The target is a DUF4170 domain-containing protein from Acetobacteraceae.

Target sequence: MNDPLASREIWVVWGGIFRDTSFTDLEAGTEELHGPFHSLADAEKVWLERMRRMVDIASHRLFVLRAVPAAGNTP

Starting nanobody, numbered sequentially along the chain: EVQLVESGGGLVQPGGSLRLSCAASGGTLSNSFAGWFRQAPGKEREFVAAITMRFGITAYADSVKGRFTISADNSKNTAYLQMNSLKPEDTAVYYCAKLQPDRDPDWGQGTLVTVSS

Structure prediction before any mutation:
Amino acid sequence: MNDPLASREIWVVWGGIFRDTSFTDLEAGTEELHGPFHSLADAEKVWLERMRRMVDIASHRLFVLRAVPAAGNTP
Amino acid sequence: EVQLVESGGGLVQPGGSLRLSCAASGGTLSNSFAGWFRQAPGKEREFVAAITMRFGITAYADSVKGRFTISADNSKNTAYLQMNSLKPEDTAVYYCAKLQPDRDPDWGQGTLVTVSS
């Protein structure tokens, strides 16, 4: 069944332990991805549950990301 | 830069209650998470409770569930921790934190809670 709000938001929580605090390269085997979620509230709930144990690890970062369609047929 | 000031700590007997406050200035708690952490002497800092300021969704450490309640008042830029049925093992310095997905936490300086007969 098509939801008339089919364009509603898609959210993910993504991250892991990075090689340093520039947050550009993940340490192997530490990547985590949660989702998709269809509301910011659901994403924030998961972020909170994951981050409460990792807050003291300076190289750990989880991002709350909203997915958007890629740019059209751009190369 | 946000500054966080905790208050409400003190000496209390086992079974007693305290209410901690975390007032933010120089920035807002809205659109972020407020958290409470604690550190007993010689121990690592541990998570106590947190709340999404946007939605009021809460999380608690197992050791405090049913005894502690986190709440927030966005209009006062303040988070609270109501601590009931206190035990000696709750003795610690309690820290408030502003938590955000895209940056390091902002920490308060802490307020001491001592639970002793």
């Amino acid at each position: 069944m098509n939801d008339p709000l089919a364009s509603r938001e898609i959210w993910v929580v993504w991250g892991g332990i990075f090689r340093d605090t520039s947050f550009t390269d993940l340490e192997a085997g530490t990547e985590e991805l949660h989702g998709p979620f269809h509301s910011l509230a659901d994403a924030e709930k998961v972020w909170l549950e994951r981050m409460r144990r990792m807050v003291d690890i300076a190289s750990h970062r989880l991002f709350v990301l909203r997915a958007v369609p890629a740019a059209g047929n751009t190369p | 830069e946000v500054q966080l000031v905790e208050s409400g700590g003190g000496l209390v007997q086992p079974g007693g209650s305290l209410r901690l406050s975390c007032a933010a200035s120089g920035g807002t708690l809205s659109n972020s998470f407020a958290g409470w952490f604690r550190q007993a002497p010689g121990k690592e800092r541990e998570f106590v409770a947190a709340i999404t300021m946007r939605f009021g969704i809460t999380a608690y450490a197992d050791s405090v569930k049913g005894r502690f309640t986190i709440s927030a008042d966005n209009s006062k830029n303040t988070a609270y921790l109501q601590m009931n049925s206190l035990k000696p093992e709750d003795t610690a310095v309690y820290y408030c934190a502003k938590l955000q997905p895209d940056r390091d936490p902002d920490w308060g300086q802490g307020t001491l809670v001592t639970v002793s007969s």

All structures and changes in binding described here were computed, and none was measured.

## Round 1: Ile57→Leu/Pro101→Val

In the nanobody's CDR2, Ile57 lay against the target's Ala41 and Lys45, while Pro101 in CDR3 touched the target's Trp47 and Val64. With leucine and valine in their places, predicted affinity was lower, and the starting design remained the parent, the design on which the next mutations were made.

Leu57 kept the same neighbours, Val101 exchanged Val64 for Phe63, and the binder's Ala59 lost touch with the target's Leu48. These modest shifts do not clearly explain the drop.

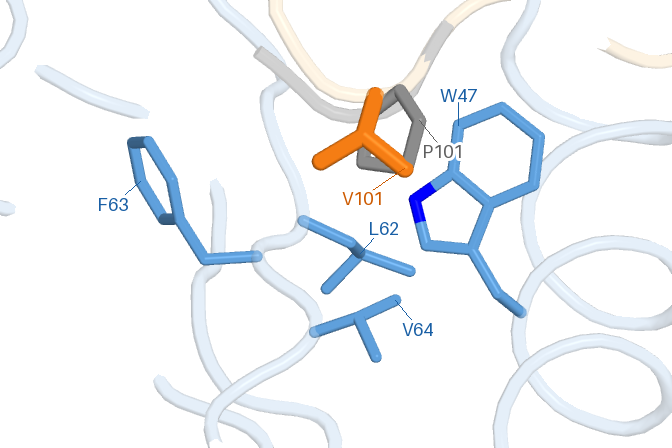
Pro101→Val beside target Trp47, Leu62, Phe63 and Val64, with the old side chain gray, the new one orange and the target's residues blue. Here and below, any dashes link polar atoms that lie close in one sampled model; the discussion ignores those that don't recur across predictions.

## Round 2: Pro101→Tyr/Asp102→Gly

Next to Pro101 and its contacts with Trp47 and Val64, the binder's Asp102 made a backbone hydrogen bond to the target's Arg61. Predicted binding was improved by the pair of mutations, and this variant became the parent.

Tyr101 kept both of the proline's partners and reached the target's Glu44, which it touched and hydrogen-bonded. Gly102 retained the Arg61 bond and added a main-chain hydrogen bond with the target's Leu62. The ring probably covered more surface while the flexible glycine let the loop settle against the target's strand, though their contributions cannot be separated. Ala59 again lost its Leu48 contact, so that loss alone need not be costly.

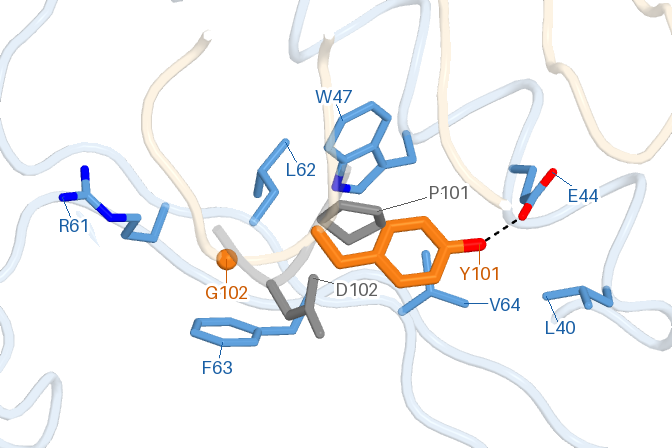
Pro101→Tyr/Asp102→Gly with target Leu40, Glu44, Trp47, Arg61, Leu62, Phe63 and Val64.

## Round 3: Arg54→Gln

Arg54 in CDR2 rested against the target's Leu40 and formed a salt bridge with Glu44. Changing it to glutamine made predicted affinity much lower, and the parent was kept.

Gln54 found no lasting contact with the target. Shorter and uncharged, it presumably could replace neither the arginine's reach nor its attraction to the glutamate.

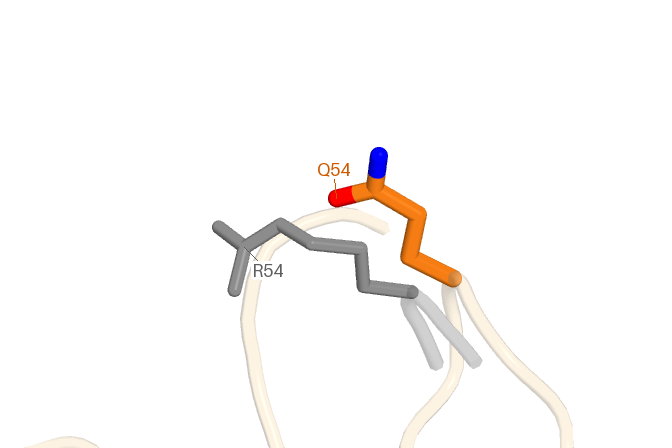
Arg54→Gln, with the old binder laid onto the new pose and no target residue close enough to be drawn.

## Round 4: Pro105→Ser

Pro105, late in CDR3, sat against the target's Val55. The serine variant was far less likely to bind, by the model, and was dropped.

Ser105 held no steady contact, and Gly102 lost its backbone bond to Arg61. Proline offers a nonpolar ring and also restricts the main chain, so the mutation may have both removed a hydrophobic contact and loosened the loop.

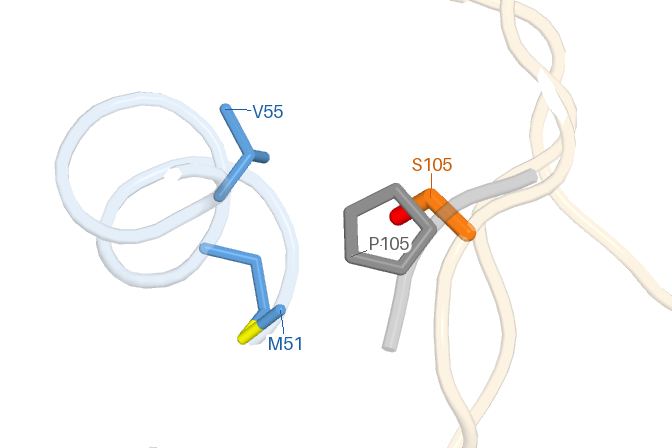
Pro105→Ser with target Met51 and Val55.

## Round 5: Tyr101→Arg/Gly102→Asn

The binder's Tyr101 spanned the target's Glu44, Trp47 and Val64, and Gly102 was bonded through its backbone to Arg61 and Leu62. Predicted affinity decreased sharply when they became arginine and asparagine, so the parent stood.

The model could not place this variant with confidence, leaving no new contacts to interpret. A charge on a largely nonpolar patch, or a side chain where the backbone approached the target closely, could each have been responsible.

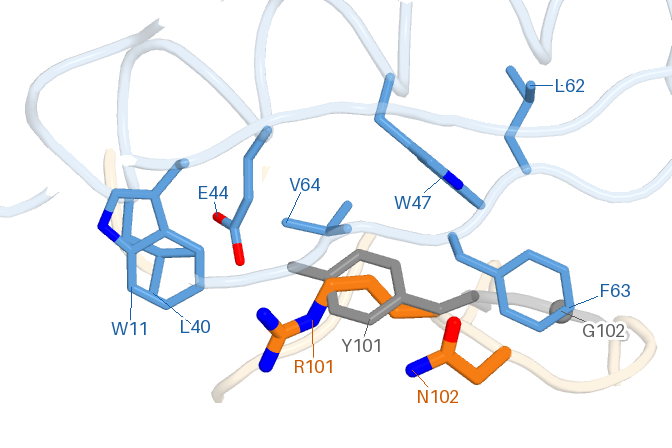
Tyr101→Arg/Gly102→Asn with target Trp11, Leu40, Glu44, Trp47, Leu62, Phe63 and Val64.

## Round 6: Ala50→Phe/Thr52→Arg

In CDR2, Ala50 contacted the target's Leu48, and Thr52 only grazed Glu44 and Leu48. With both enlarged, predicted binding was greatly reduced, and neither mutation was kept.

No reliable pose emerged. Both residues faced the target's helix at close range, and there was plausibly too little room for one or both of the long replacements.

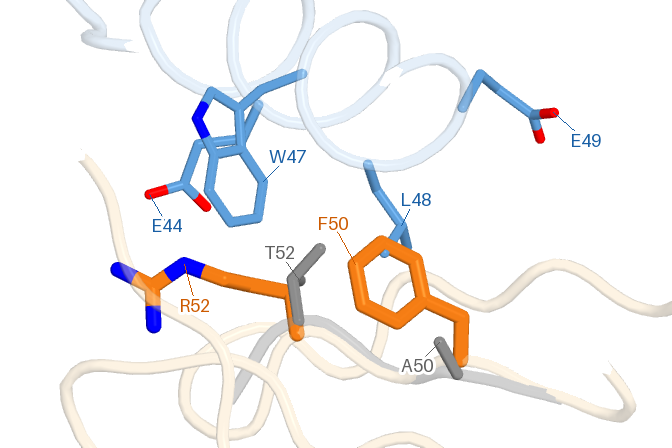
Ala50→Phe/Thr52→Arg laid onto the earlier design's pose, with target Glu44, Trp47, Leu48 and Glu49.

## Round 7: Ile57→Ala/Leu99→Ile

The binder's Ile57 covered the target's Ala41 and Lys45, and Leu99 in CDR3 leaned on Trp47. The doubly mutated nanobody had a far lower predicted affinity and was set aside.

Its placement on the target was uncertain, so any explanation is tentative. Alanine would give up most of the nonpolar surface at 57, while isoleucine, which branches nearer the backbone than leucine, might fit poorly beside the tryptophan.

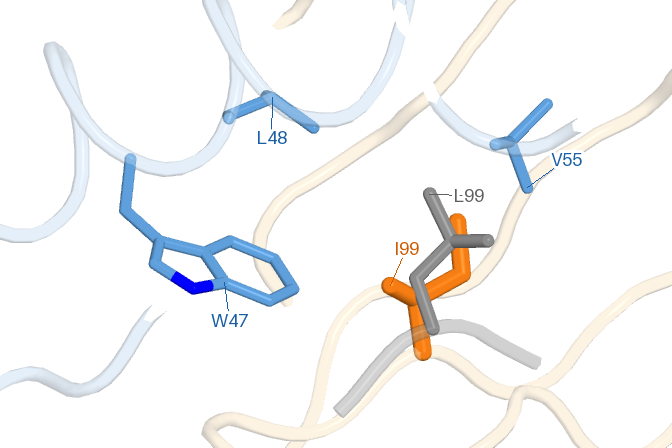
Leu99→Ile with target Trp47, Leu48 and Val55.

## Round 8: Asp104→Gln

Asp104 in CDR3 formed a salt bridge with the target's Arg61. Predicted affinity increased with glutamine here, and the mutation was carried forward.

Gln104 hydrogen-bonded to the backbone of the target's Ala58 and lay against both Ala58 and Arg61, although Gly102 lost its bond to Arg61. An exposed salt bridge can be worth little once the cost of shedding water is paid. The longer, neutral amide, able to donate a hydrogen bond, seems to have suited this loop better.

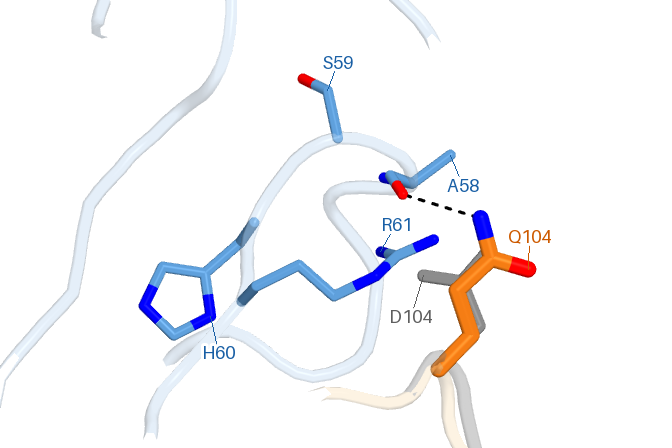
Asp104→Gln with target Ala58, Ser59, His60 and Arg61.

## Round 9: Ala59→Tyr/Gln104→Tyr

Ala59 in CDR2 just brushed the target's Leu48 and Glu49, while Gln104 engaged Ala58 and Arg61. With tyrosine at both positions the design was less likely to bind, by the model, and the parent did not change.

Tyr59 reached the target's Lys45 and Leu48. Tyr104 touched the target's Ile57 and Ala58 but lacked the glutamine's hydrogen bond. Elsewhere the binder's Phe37 gained the target's Arg52, but Arg54 lost both Leu40 and its Glu44 salt bridge, and the binder's Phe55 lost Ala41. The added bulk may have tilted the nanobody away from that end of the helix.

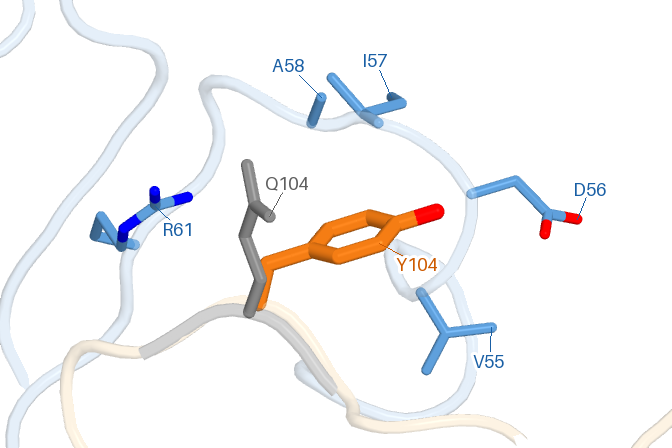
Gln104→Tyr with target Val55, Asp56, Ile57, Ala58 and Arg61.

## Round 10: Gly102→Asp

The binder's Gly102 shared a main-chain hydrogen bond with the target's Leu62. Restoring the original aspartate reduced predicted binding, so glycine stayed.

Asp102 lost that bond and made only glancing contact with Arg61, and the binder's Pro105 came away from the target's Met51. This single mutation showed that the glycine mattered in its own right, probably by allowing the two backbones to meet.

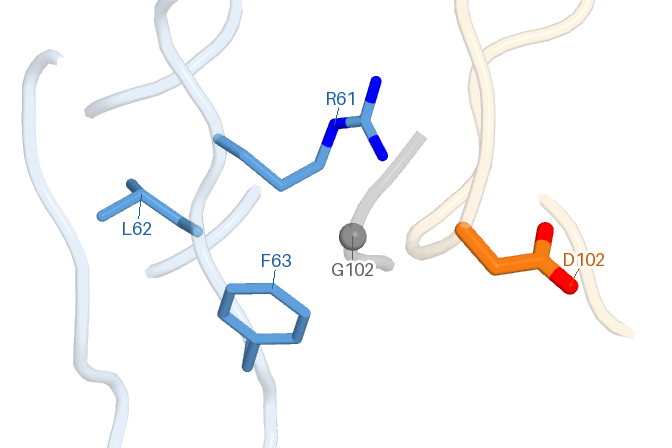
Gly102→Asp with target Arg61, Leu62 and Phe63.

## Round 11: Ala59→Leu/Tyr101→Phe

The binder's Ala59 still scarcely reached Leu48 and Glu49, and Tyr101 lay across Glu44, Trp47 and Val64, hydrogen-bonding to the glutamate. Predicted affinity was higher after these mutations, which together defined the new parent.

Leu59 made fuller contact with the target's Leu48, Glu49 and Arg52, apparently filling space that alanine had left empty. Phe101 kept the ring's contacts without the hydrogen bond, suggesting that the hydroxyl was dispensable. Neither mutation was tested alone.

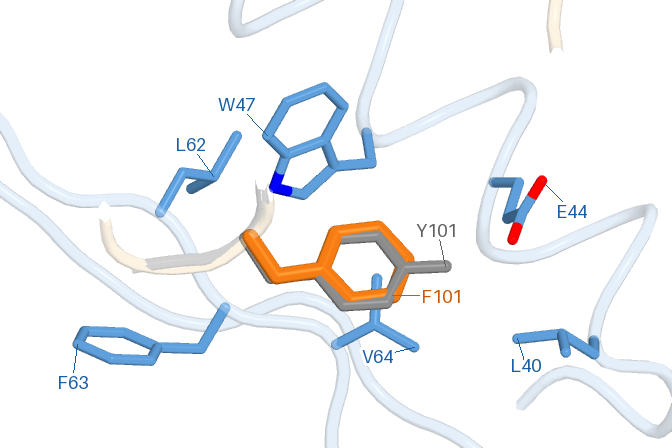
Tyr101→Phe with target Leu40, Glu44, Trp47, Leu62, Phe63 and Val64.

## Round 12: Thr52→Ser/Ile57→Trp

In CDR2, Thr52 was at the fringe of the target's Glu44 and Leu48, and Ile57 now touched only Lys45. The variant with serine and tryptophan was more likely to bind, by the model, and took over as the parent.

Ser52 and Trp57 both hydrogen-bonded to Glu44, and the indole spread over Glu44, Lys45 and Leu48. The target's Leu40 passed from Arg54 to Phe101, while Leu59 lost the target's Arg52. The likely benefit was a set of donors around the glutamate together with broader coverage of the helix, perhaps with the smaller serine making room for the tryptophan.

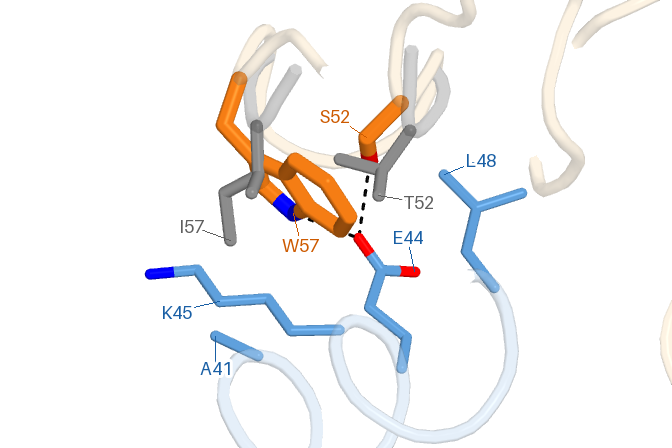
Thr52→Ser/Ile57→Trp with target Ala41, Glu44, Lys45 and Leu48.

## Round 13: Phe33→Ile/Gly102→Asp

Phe33 in CDR1 sat against the target's Glu44, Trp47 and Leu48, and Gly102 held its backbone bond to Leu62. Predicted affinity decreased, and both mutations were discarded.

Ile33 kept the same partners, but Asp102 again forfeited the Leu62 bond. The binder's Phe47 gained Leu48, whereas the Arg54 salt bridge, the Gln104 contact with Arg61 and the Pro105 contact with Met51 all disappeared. Since the aspartate had been unfavorable alone, the isoleucine's own effect remained unclear.

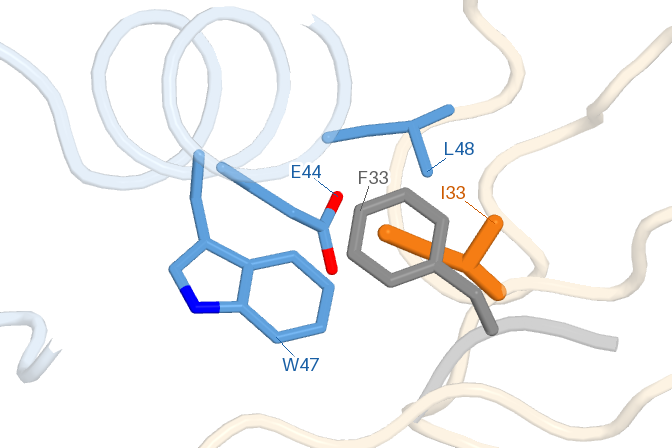
Phe33→Ile with target Glu44, Trp47 and Leu48.

## Round 14: Arg54→Gly/Arg103→Phe

The binder's Arg54 was salt-bridged to Glu44, while Arg103 in CDR3 only skimmed the target's Met51 and Arg61. Glycine and phenylalanine at these positions gave a lower predicted affinity, leaving the parent in place.

Gly54 made no persistent contact, and Phe103 was as peripheral as the arginine had been. The lost salt bridge is the simplest explanation, in keeping with round 3.

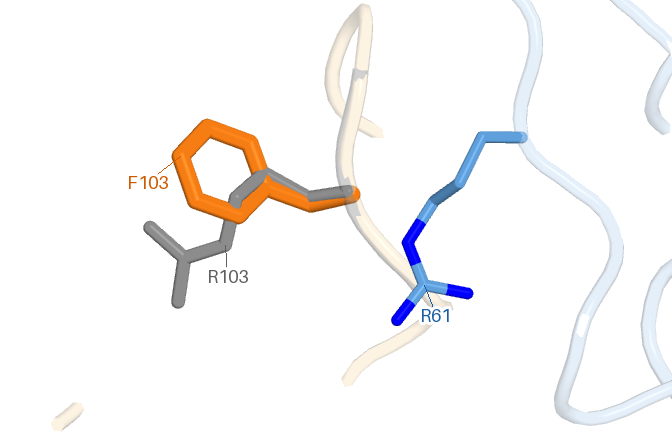
Arg103→Phe with target Arg61.

## Round 15: Phe33→Tyr

This mutation added only a hydroxyl to the binder's Phe33, whose ring met the target's Glu44, Trp47 and Leu48. Predicted binding was strongly reduced, and phenylalanine was retained.

Tyr33 kept those contacts and made its own hydrogen bond to Glu44. However, Ser52 and Trp57 both lost their bonds to the glutamate, and Trp57 no longer lay against it. The hydroxyl appears to have intruded on an already well-served carboxylate, displacing more than it supplied.

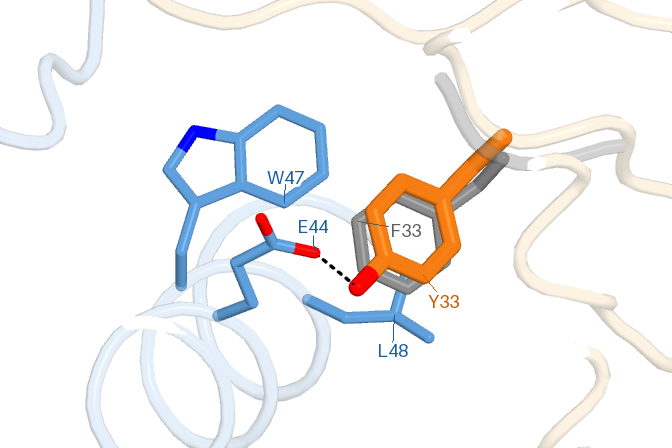
Phe33→Tyr with target Glu44, Trp47 and Leu48.

## Round 16: Leu99→Phe/Phe101→His

In CDR3, Leu99 touched the target's Trp47, and Phe101 covered Leu40, Glu44, Trp47 and Val64. The model rated the variant much less likely to bind, and it was not kept.

Phe99 extended to the target's Leu48 and Val55, His101 hydrogen-bonded to Glu44 but lost Leu40, and Gly102 regained its Arg61 bond. Meanwhile Ser52 and Trp57 lost their Glu44 bonds, and Phe55 its contact with that residue. As in round 15, the gains seem to have been outweighed by disruption around the glutamate, though either mutation could have caused it.

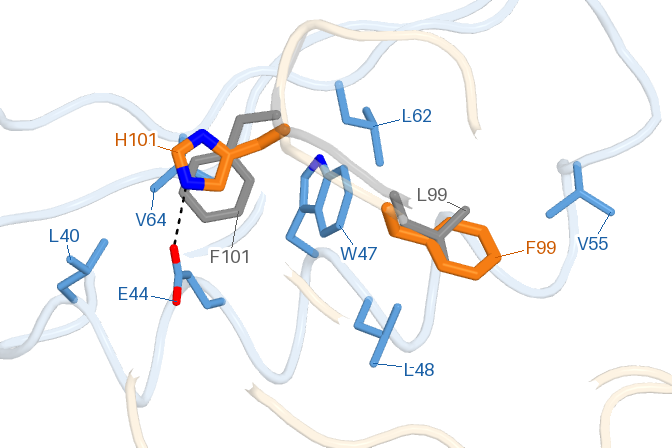
Leu99→Phe/Phe101→His with target Leu40, Glu44, Trp47, Leu48, Val55, Leu62 and Val64.

## Round 17: Arg54→Asn/Phe101→Leu

The binder's Arg54 paired with Glu44, and Phe101 bridged from Leu40, Glu44 and Trp47 on the target's helix to Val64 on its strand. Predicted affinity fell steeply with asparagine and leucine, and the parent was retained.

Asn54 had no stable partner, and Leu101 fell short of Leu40. Gly102 recovered its Arg61 bond, but the Ser52 and Trp57 hydrogen bonds and the Phe55 contact with Glu44 were lost. Removing the charge and shrinking the side chain at 101 may both have unsettled this cluster.

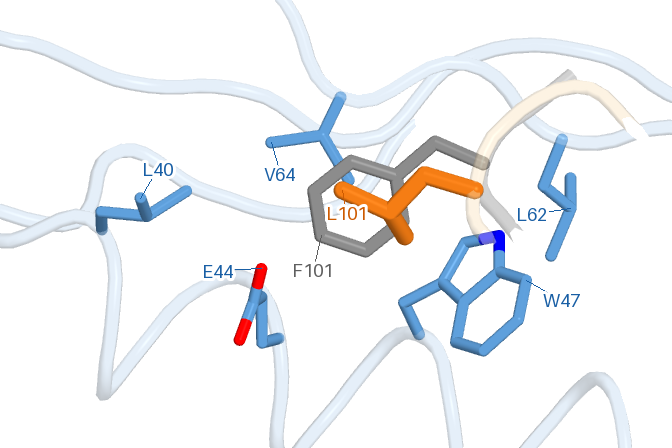
Phe101→Leu with target Leu40, Glu44, Trp47, Leu62 and Val64.

## The final design and what the target favors

The best design was the one from round 12, carrying Thr52→Ser/Ile57→Trp/Ala59→Leu/Pro101→Phe/Asp102→Gly/Asp104→Gln. Its predicted affinity was far higher than that of the starting nanobody, and its interface was modelled with confidence.

Final sequence: EVQLVESGGGLVQPGGSLRLSCAASGGTLSNSFAGWFRQAPGKEREFVAAISMRFGWTLYADSVKGRFTISADNSKNTAYLQMNSLKPEDTAVYYCAKLQFGRQPDWGQGTLVTVSS

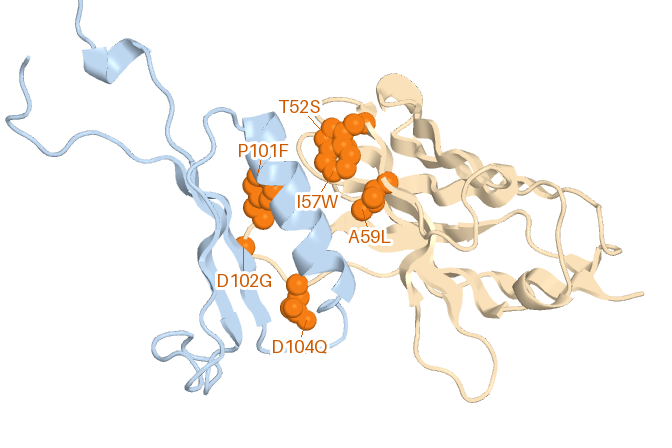
The whole final complex, with the target pale blue, the binder pale orange and the side chains that differ from the start as orange spheres.

The predictions favored a binder that surrounded the target's Glu44 with a positive charge from Arg54 and hydrogen bonds from Ser52 and Trp57. They favored hydrophobic cover for the rest of that helix, with Phe33, Leu99 and Phe101 on Trp47, Phe55 on Leu40 and Ala41, and Ala50, Trp57 and Leu59 on Leu48. At 101, the designs that advanced had phenylalanine or tyrosine, although that position was never changed alone.

Along the target's strand and loop, the model preferred glycine at 102 for the backbone bond to Leu62, proline at 105 against Met51 and Val55, and glutamine at 104 beside Ala58 and Arg61, with the latter as its hydrogen-bond partner in the final model. The framework contributed too, though it was never mutated: Phe37 and Trp107 met the target's Val55, Phe37 and Phe47 met its Arg52, and Arg45 paired with its Asp56.

The predictions argued against removing the charge at 54, putting aspartate at 102 or serine at 105, and adding a hydroxyl at 33. Paired mutations also cautioned against bulk at 50 and 52 and against replacing Leu99. Above all, they favored keeping the arrangement around Glu44 intact over gaining new contacts at its expense.